A surface crowded with lysine and arginine poses an awkward chemical problem. Its side chains are long, flexible and comfortable in water, so a binder has to repay the cost of pinning them down. The target here is such a protein, the small ribosomal subunit protein bS20 from an unclassified Bdellovibrionales bacterium, and the binder is a nanobody.

The target sequence: MARHKSSVKRAKQTLVKTERNKVKKSLTRNIVKKVRAEISAGSIDKAKELLPMAQSLLAKAAKSSAISKVTASRIVSRLAKHLAK

The starting nanobody: QVQLQESGGGLVMTGGSLRLSCAVSGRTSSIKAFAWFRQAPGKEREFVSGMGSGYGRTYSADSVKDRFTISRDKTKNTVYLQMNSLKPEDTAVYYCAASVDGDIDGIVYPEFYDYWGQGTQVTVSS

Predicted starting complex, target first:
């Protein structure tokens, strides 16, 4: 068998990074869902309070490559357009 | 411009199976991702399953990942959702969606999609 120790370390590091990205994606998805839910409920002031949190989490996800910067920007822009109605 | 038309919804018993179809027409070469979403009464539209238009890696919500399979037939310009082992909780209007954005990490967000169908009702009775 080839060098198992370095292969195991690389595999373990990949698993840890994958789990952290899953958590970041879940947190980001939940706050965006909350903003969307408040808009749908007509709670525009509450949605405006939550939008900066969604933007911050989307930016953090983009820095860690859990989502691209372009996609994060499009999501924020579309949420903001819904609020400006 | 792209148009999406869902079909194949209906009433099915718990444990049954159903296949939804989404006919894709118009400028289909610009589409880089497809997905199914669903919306039950009083709930937010939620991601069900999605795929890129290229290689066939698929993504599914945890609640359906062992039961639902998204697929595509390029020759028919049709996207499918095979739904097995249906439960009453799967009752919803199902929507087909398409995006010109190829960043699959965004696939779970409704805001990722540029085009939407009108929806097809799926009702699962006990």
């Amino acid at each position: 068998m080839a060098r198992h120790k370095s292969s195991v370390k690389r595999a373990k590091q990949t698993l840890v990074k994958t789990e952290r990205n899953k958590v970041k994606k879940s947190l980001t998805r939940n706050i965006v869902k909350k903003v969307r839910a408040e808009i749908s409920a007509g709670s525009i002031d509450k949605a405006k309070e939550l939008l900066p949190m969604a933007q911050s989490l989307l930016a953090k996800a983009a820095k860690s490559s859990a989502i691209s910067k372009v996609t994060a920007s499009r999501i924020v822009s579309r949420l903001a357009k819904h609020l400006a109605k | 411009q792209v148009q999406l038309q869902e079909s194949g919804g209906g009433l099915v018993m718990t444990g049954g199976s159903l296949r939804l179809s989404c006919a894709v027409s118009g400028r289909t070469s610009s589409i880089k991702a497809f997905a199914w979403f669903r919306q039950a009464p009083g709930k937010e539209r939620e991601f069900v399953s999605g795929m890129g238009s290229g290689y066939g890696r698929t993504y599914s919500a945890d609640s359906v990942k062992d039961r639902f399979t998204i697929s595509r037939d390029k020759t028919k310009n049709t996207v499918y959702l095979q739904m097995n082992s249906l439960k009453p909780e799967d009752t919803a209007v199902y929507y087909c969606a398409a995006s010109v954005d190829g960043d699959i990490d965004g696939i779970v967000y409704p805001e990722f999609y540029d085009y939407w169908g009108q929806g097809t009702q799926v009702t699962v009775s006990s």

Residues are numbered sequentially along each chain, not by an antibody scheme. All structures and binding effects here are computed, not measured. The starting design, our first running best, has no reliably predicted position on the target.

## Positions 55 and 101

Do Y55D and D101L make the nanobody a weaker binder? No, the prediction is a stronger one, and this becomes the running best. The nanobody now has a defined binding mode, with L101 in its CDR3 loop resting against target V70 and R74. D55, in CDR2, makes no lasting contact. Leucine plausibly suits the valine and the arginine's hydrocarbon stem, though the two mutations are not tested apart.

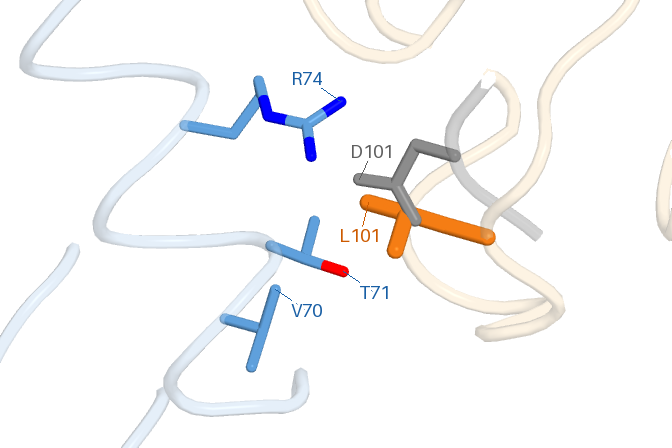
D101L beside target V70, T71 and R74, with the old side chain gray, the new one orange and target residues blue. The close-ups each come from a single predicted structure, whose polar contacts are dashed; the text follows the consensus of the predictions, so the two can differ.

## Positions 103 and 105

Does the D103N, D105M variant outperform the running best? No, it is predicted to do far worse, with no reliable binding mode. In CDR3, D103 hydrogen-bonds to target S68 and T71, while D105 forms a salt bridge with target K25 and lies against A66 and I67. Both negative charges go at once, so neither mutation can be singled out.

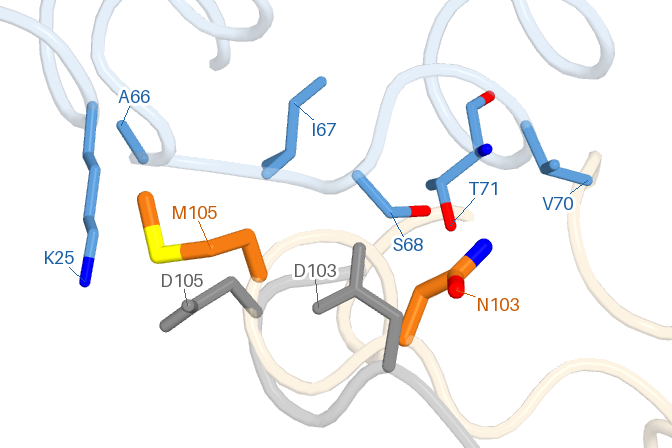
D103N and D105M, overlaid on the earlier pose, near target K25, S68 and T71.

## Positions 103 and 106

Which binds more tightly, the D103P, G106D variant or the running best? The running best, by a wide predicted margin; the variant's placement is uncertain. Proline cannot make D103's side-chain hydrogen bonds. Neighboring G106 only grazes target T71, but replacing a glycine may also strain the loop.

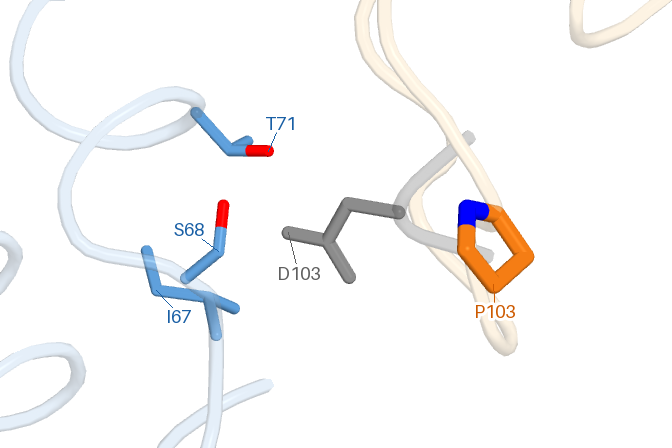
D103P beside target I67, S68 and T71.

## Positions 109 and 112

Is binding diminished by Y109T and F112H? Yes, sharply in the prediction, and no clear arrangement remains. In CDR3, Y109 lies against target R29, V32 and I75 and hydrogen-bonds to the R29 backbone, while F112 touches target T71. Threonine is probably too short to stand in for tyrosine, though histidine may contribute to the loss.

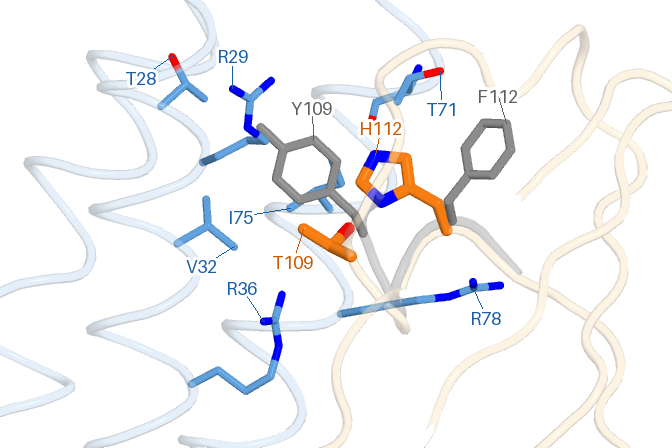
Y109T and F112H, overlaid on the earlier pose, near target R29, V32, T71 and I75.

## Positions 113 and 114

What do Y113S and D114P do to affinity? They greatly reduce it in the model, which no longer places the nanobody reliably. At the end of CDR3, Y113's backbone hydrogen-bonds to target R78, and D114 forms salt bridges with R74 and R78. Proline removes that charge and constrains the backbone, but the serine could matter too.

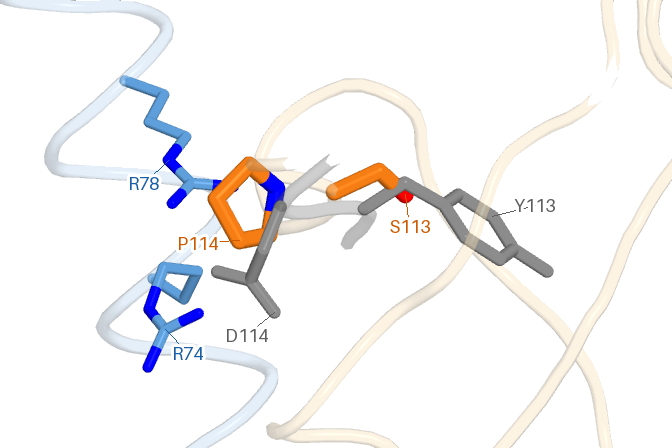
Y113S and D114P, overlaid on the earlier pose, beside target R74 and R78.

## Positions 59 and 106

Do Y59D and G106N weaken the binder? Yes, predicted binding is far weaker and its geometry unresolved. Y59, in CDR2, has no persistent target contact in the running best, and G106 hardly reaches target T71. The contacts do not explain this one.

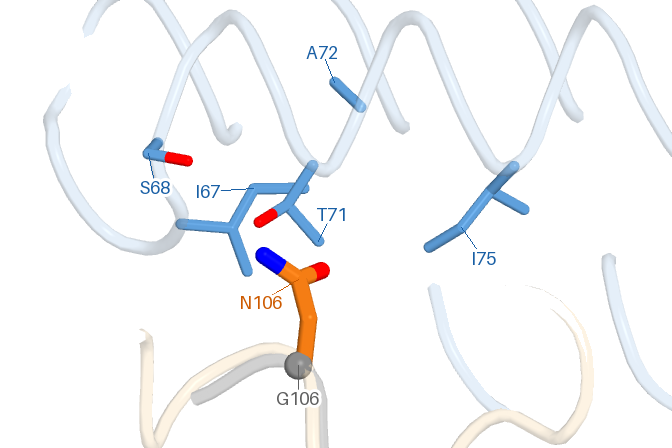
G106N, overlaid on the earlier pose, near target I67, S68 and T71.

## Lysine at 101

Does L101K beat the running best? No, it is predicted to fall far short, without a settled position. Lysine puts a positive charge where leucine meets target V70 and R74. It probably suits neither the nonpolar valine nor the like-charged arginine.

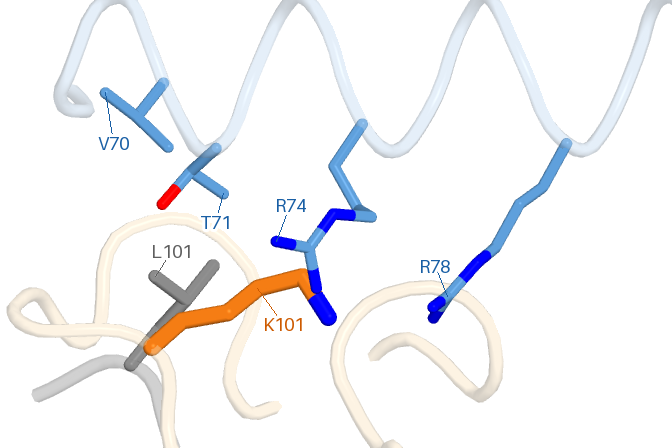
L101K, overlaid on the earlier pose, beside target V70 and R74.

## Positions 101 and 112

Between the L101D, F112Y variant and the running best, which binds more tightly? The running best is predicted to, and the variant has no dependable placement. Restoring the original aspartate removes the leucine from target V70 and R74, while tyrosine adds a hydroxyl to the ring by target T71. This fits a nonpolar preference at 101 without isolating it.

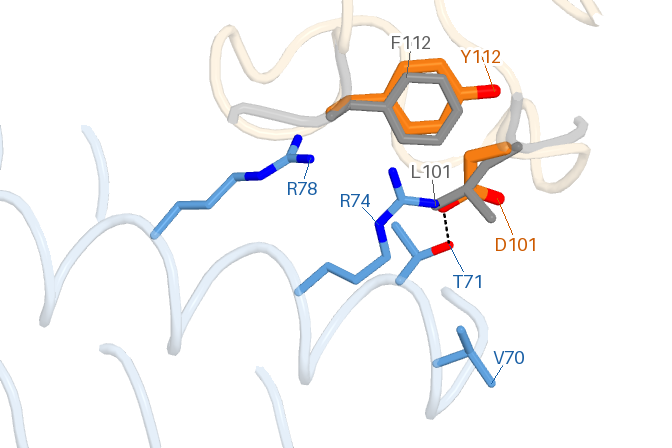
L101D and F112Y near target V70, T71 and R74.

## Histidine at 103

Does D103H diminish binding? No, predicted binding is about the same. H103 still touches target S68 but loses the aspartate's hydrogen bonds. The nanobody's D105 takes over, bonding to the target's S68 backbone and T71 while giving up K25 and A66, and its F112 leaves T71. That handover may explain the tie. The running best keeps D103.

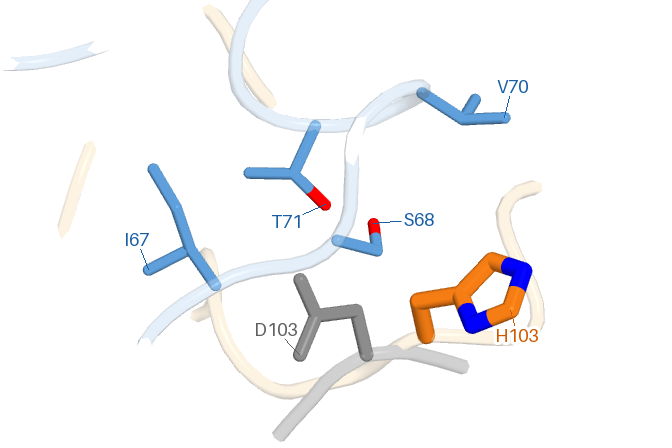
D103H beside target I67, S68, V70 and T71.

## Valine at 109

How does Y109V affect affinity? Predicted affinity drops steeply, and the binding mode becomes uncertain. Valine is nonpolar, but it presumably lacks the reach to span target R29, V32 and I75, and it has no hydroxyl to offer the R29 backbone. This time the tyrosine is the only residue changed.

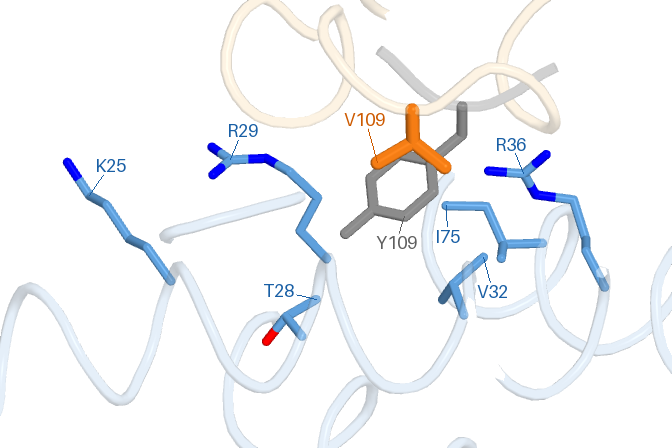
Y109V near target R29, V32 and I75.

## Lysine at 113

Is the Y113K variant a weaker binder? Yes, far weaker by prediction, with no convincing placement. Y113 bonds to target R78 through its backbone, which lysine could also do, so that contact alone does not explain the loss. Charge repulsion is possible, or the ring may support the loop's shape.

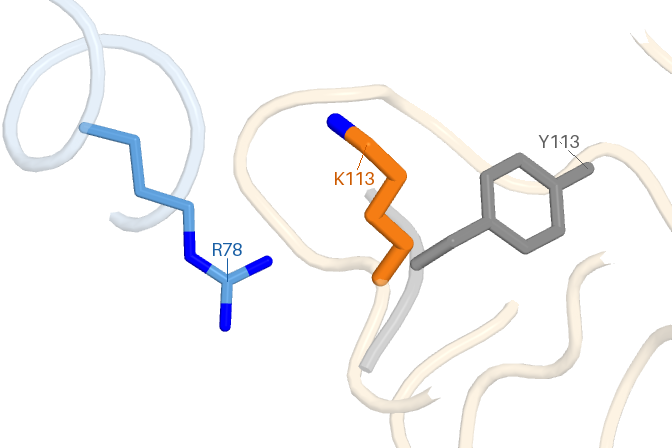
Y113K, overlaid on the earlier pose, beside target R78.

## Positions 101 and 110

Do L101F and P110T improve on the running best? No, the modelled variant does far worse and finds no secure position. Phenylalanine may be too bulky for leucine's spot by target V70 and R74. Equally, threonine replaces a proline that rests on target R36 and probably stiffens CDR3.

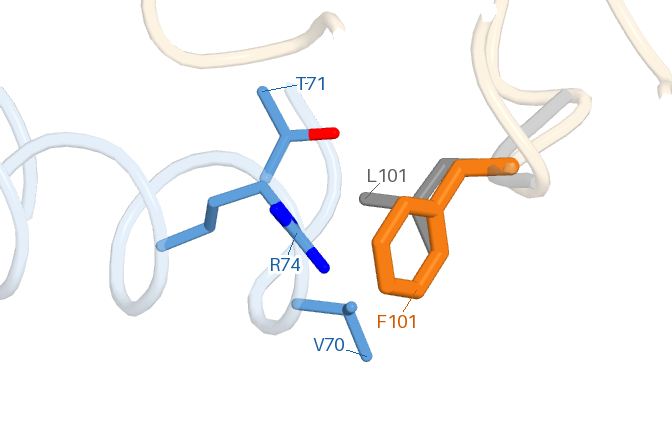
L101F beside target V70, T71 and R74.

## Glutamine at 59

Which holds the target more tightly, the Y59Q variant or the running best? The running best, by far, in the prediction; the variant cannot be placed with confidence. Y59 has no steady target contact to lose, so the cause is unclear. Perhaps its ring helps organize the binding loops.

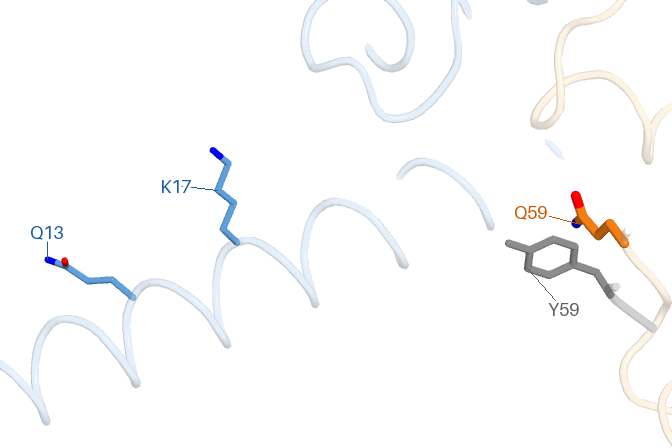
Y59Q with target Q13 and K17.

## Valine at 112

Is binding diminished by F112V? No, it is predicted to be enhanced, and this becomes the running best. Where phenylalanine touches target T71, valine sits against target I75. A compact aliphatic side chain seems to fit better here, even though the nanobody's framework residue E44 loses a salt bridge with target R36.

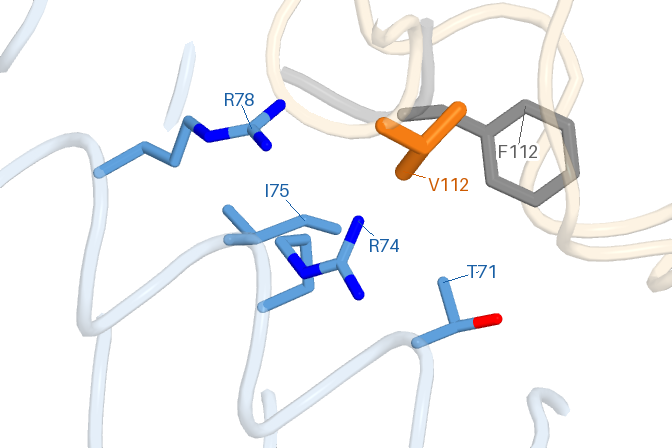
F112V near target T71, R74, I75 and R78.

## Positions 103 and 114

What happens to affinity with D103S and D114V? It falls heavily in the prediction, leaving no well-defined complex. Serine is a shorter, neutral substitute for the aspartate bonded to target S68 and T71, and valine cannot form salt bridges with target R74 and R78. Either could be responsible.

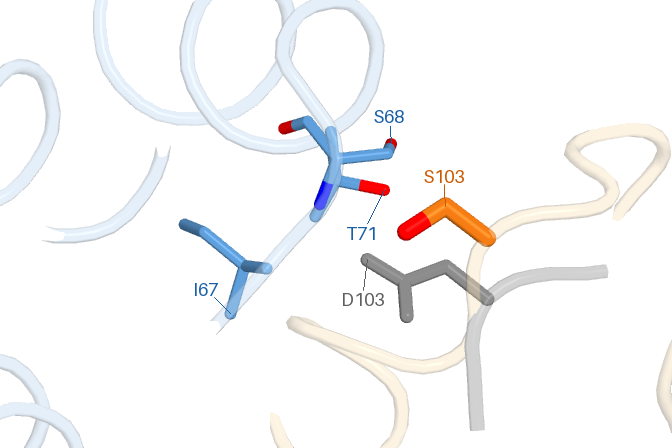
D103S, overlaid on the earlier pose, beside target I67, S68 and T71.

## Positions 105 and 109

Do D105V and Y109I make a weaker binder? Yes, a far weaker one is predicted, with its position in doubt. Valine gives up the salt bridge to target K25, and isoleucine lacks tyrosine's ring and hydroxyl at target R29, V32 and I75. Nonpolar character alone appears insufficient for this pair.

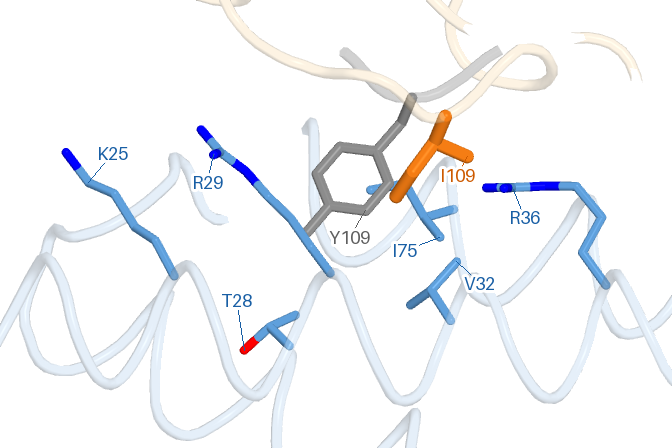
Y109I, overlaid on the earlier pose, near target R29, V32 and I75.

## Leucine at 111

Does E111L outperform the running best? No, it is expected to bind far less well, and no trustworthy arrangement emerges. E111, in CDR3, forms a salt bridge with target R36, lies against I75, R78 and L79, and hydrogen-bonds to R78 through its backbone. Leucine could keep some of the packing, so the missing charge is the likelier cause.

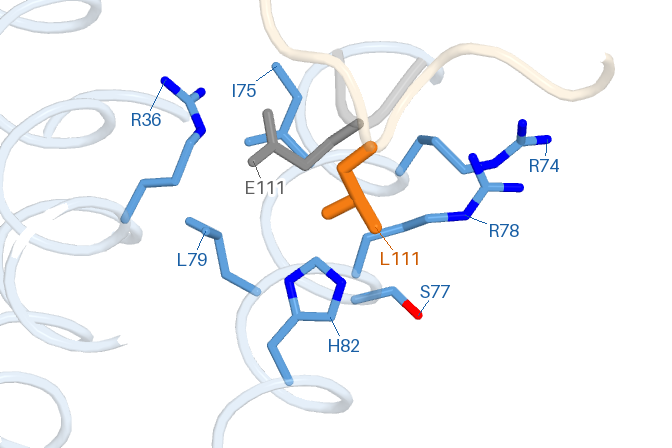
E111L, overlaid on the earlier pose, near target R36, I75, R78 and L79.

## Positions 52 and 57

Which binds more tightly, the G52L, R57K variant or the running best? The variant is predicted to, and it becomes the running best. Neither CDR2 position keeps steady contact with the target before or after, so the gain is unexplained and may be indirect.

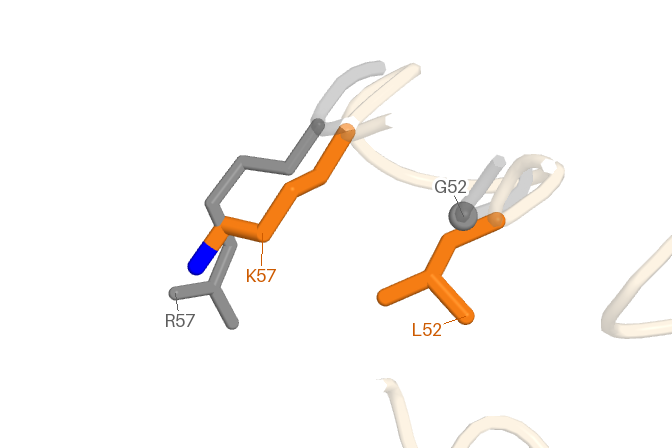
G52L and R57K, with no target residue close enough to draw.

## What this target wants

The best design overall carries G52L, Y55D, R57K, D101L and F112V. It has a confidently modelled interface and is predicted to bind far better than the start.

Its sequence: QVQLQESGGGLVMTGGSLRLSCAVSGRTSSIKAFAWFRQAPGKEREFVSGMLSGDGKTYSADSVKDRFTISRDKTKNTVYLQMNSLKPEDTAVYYCAASVLGDIDGIVYPEVYDYWGQGTQVTVSS

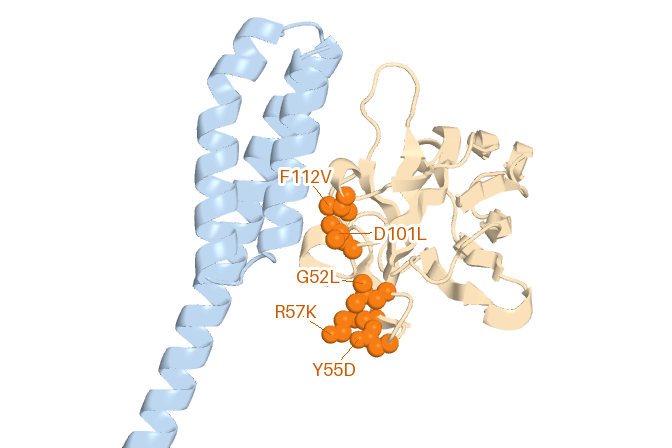
The final complex, with the target pale blue, the nanobody pale orange and side chains that differ from the start as orange spheres.

The predictions favor a CDR3 that combines well-placed acids with fitted nonpolar side chains. The nanobody's E111 pairs with target R36, its D114 with R74 and R78, and its D105 with K25, although only E111 is tested alone. Its D103 hydrogen-bonds to target S68 and T71; histidine is tolerated there, with D105 taking over those bonds.

Among the acids, the models favor leucine at 101 against target V70 and R74, tyrosine at 109 across R29, V32 and I75, and valine at 112 on I75. The nanobody's V108 and P110 add packing on target R29 and R36. Tyrosines 113 and 59 are also worth keeping: the first bonds to target R78 through its backbone, and the second hydrogen-bonds to target R29 in the final model.

The predictions argue against lysine at 101 or 113, a small side chain at 109, and removing the charge at 111. They also caution against assuming that a residue with no steady contact is free to change.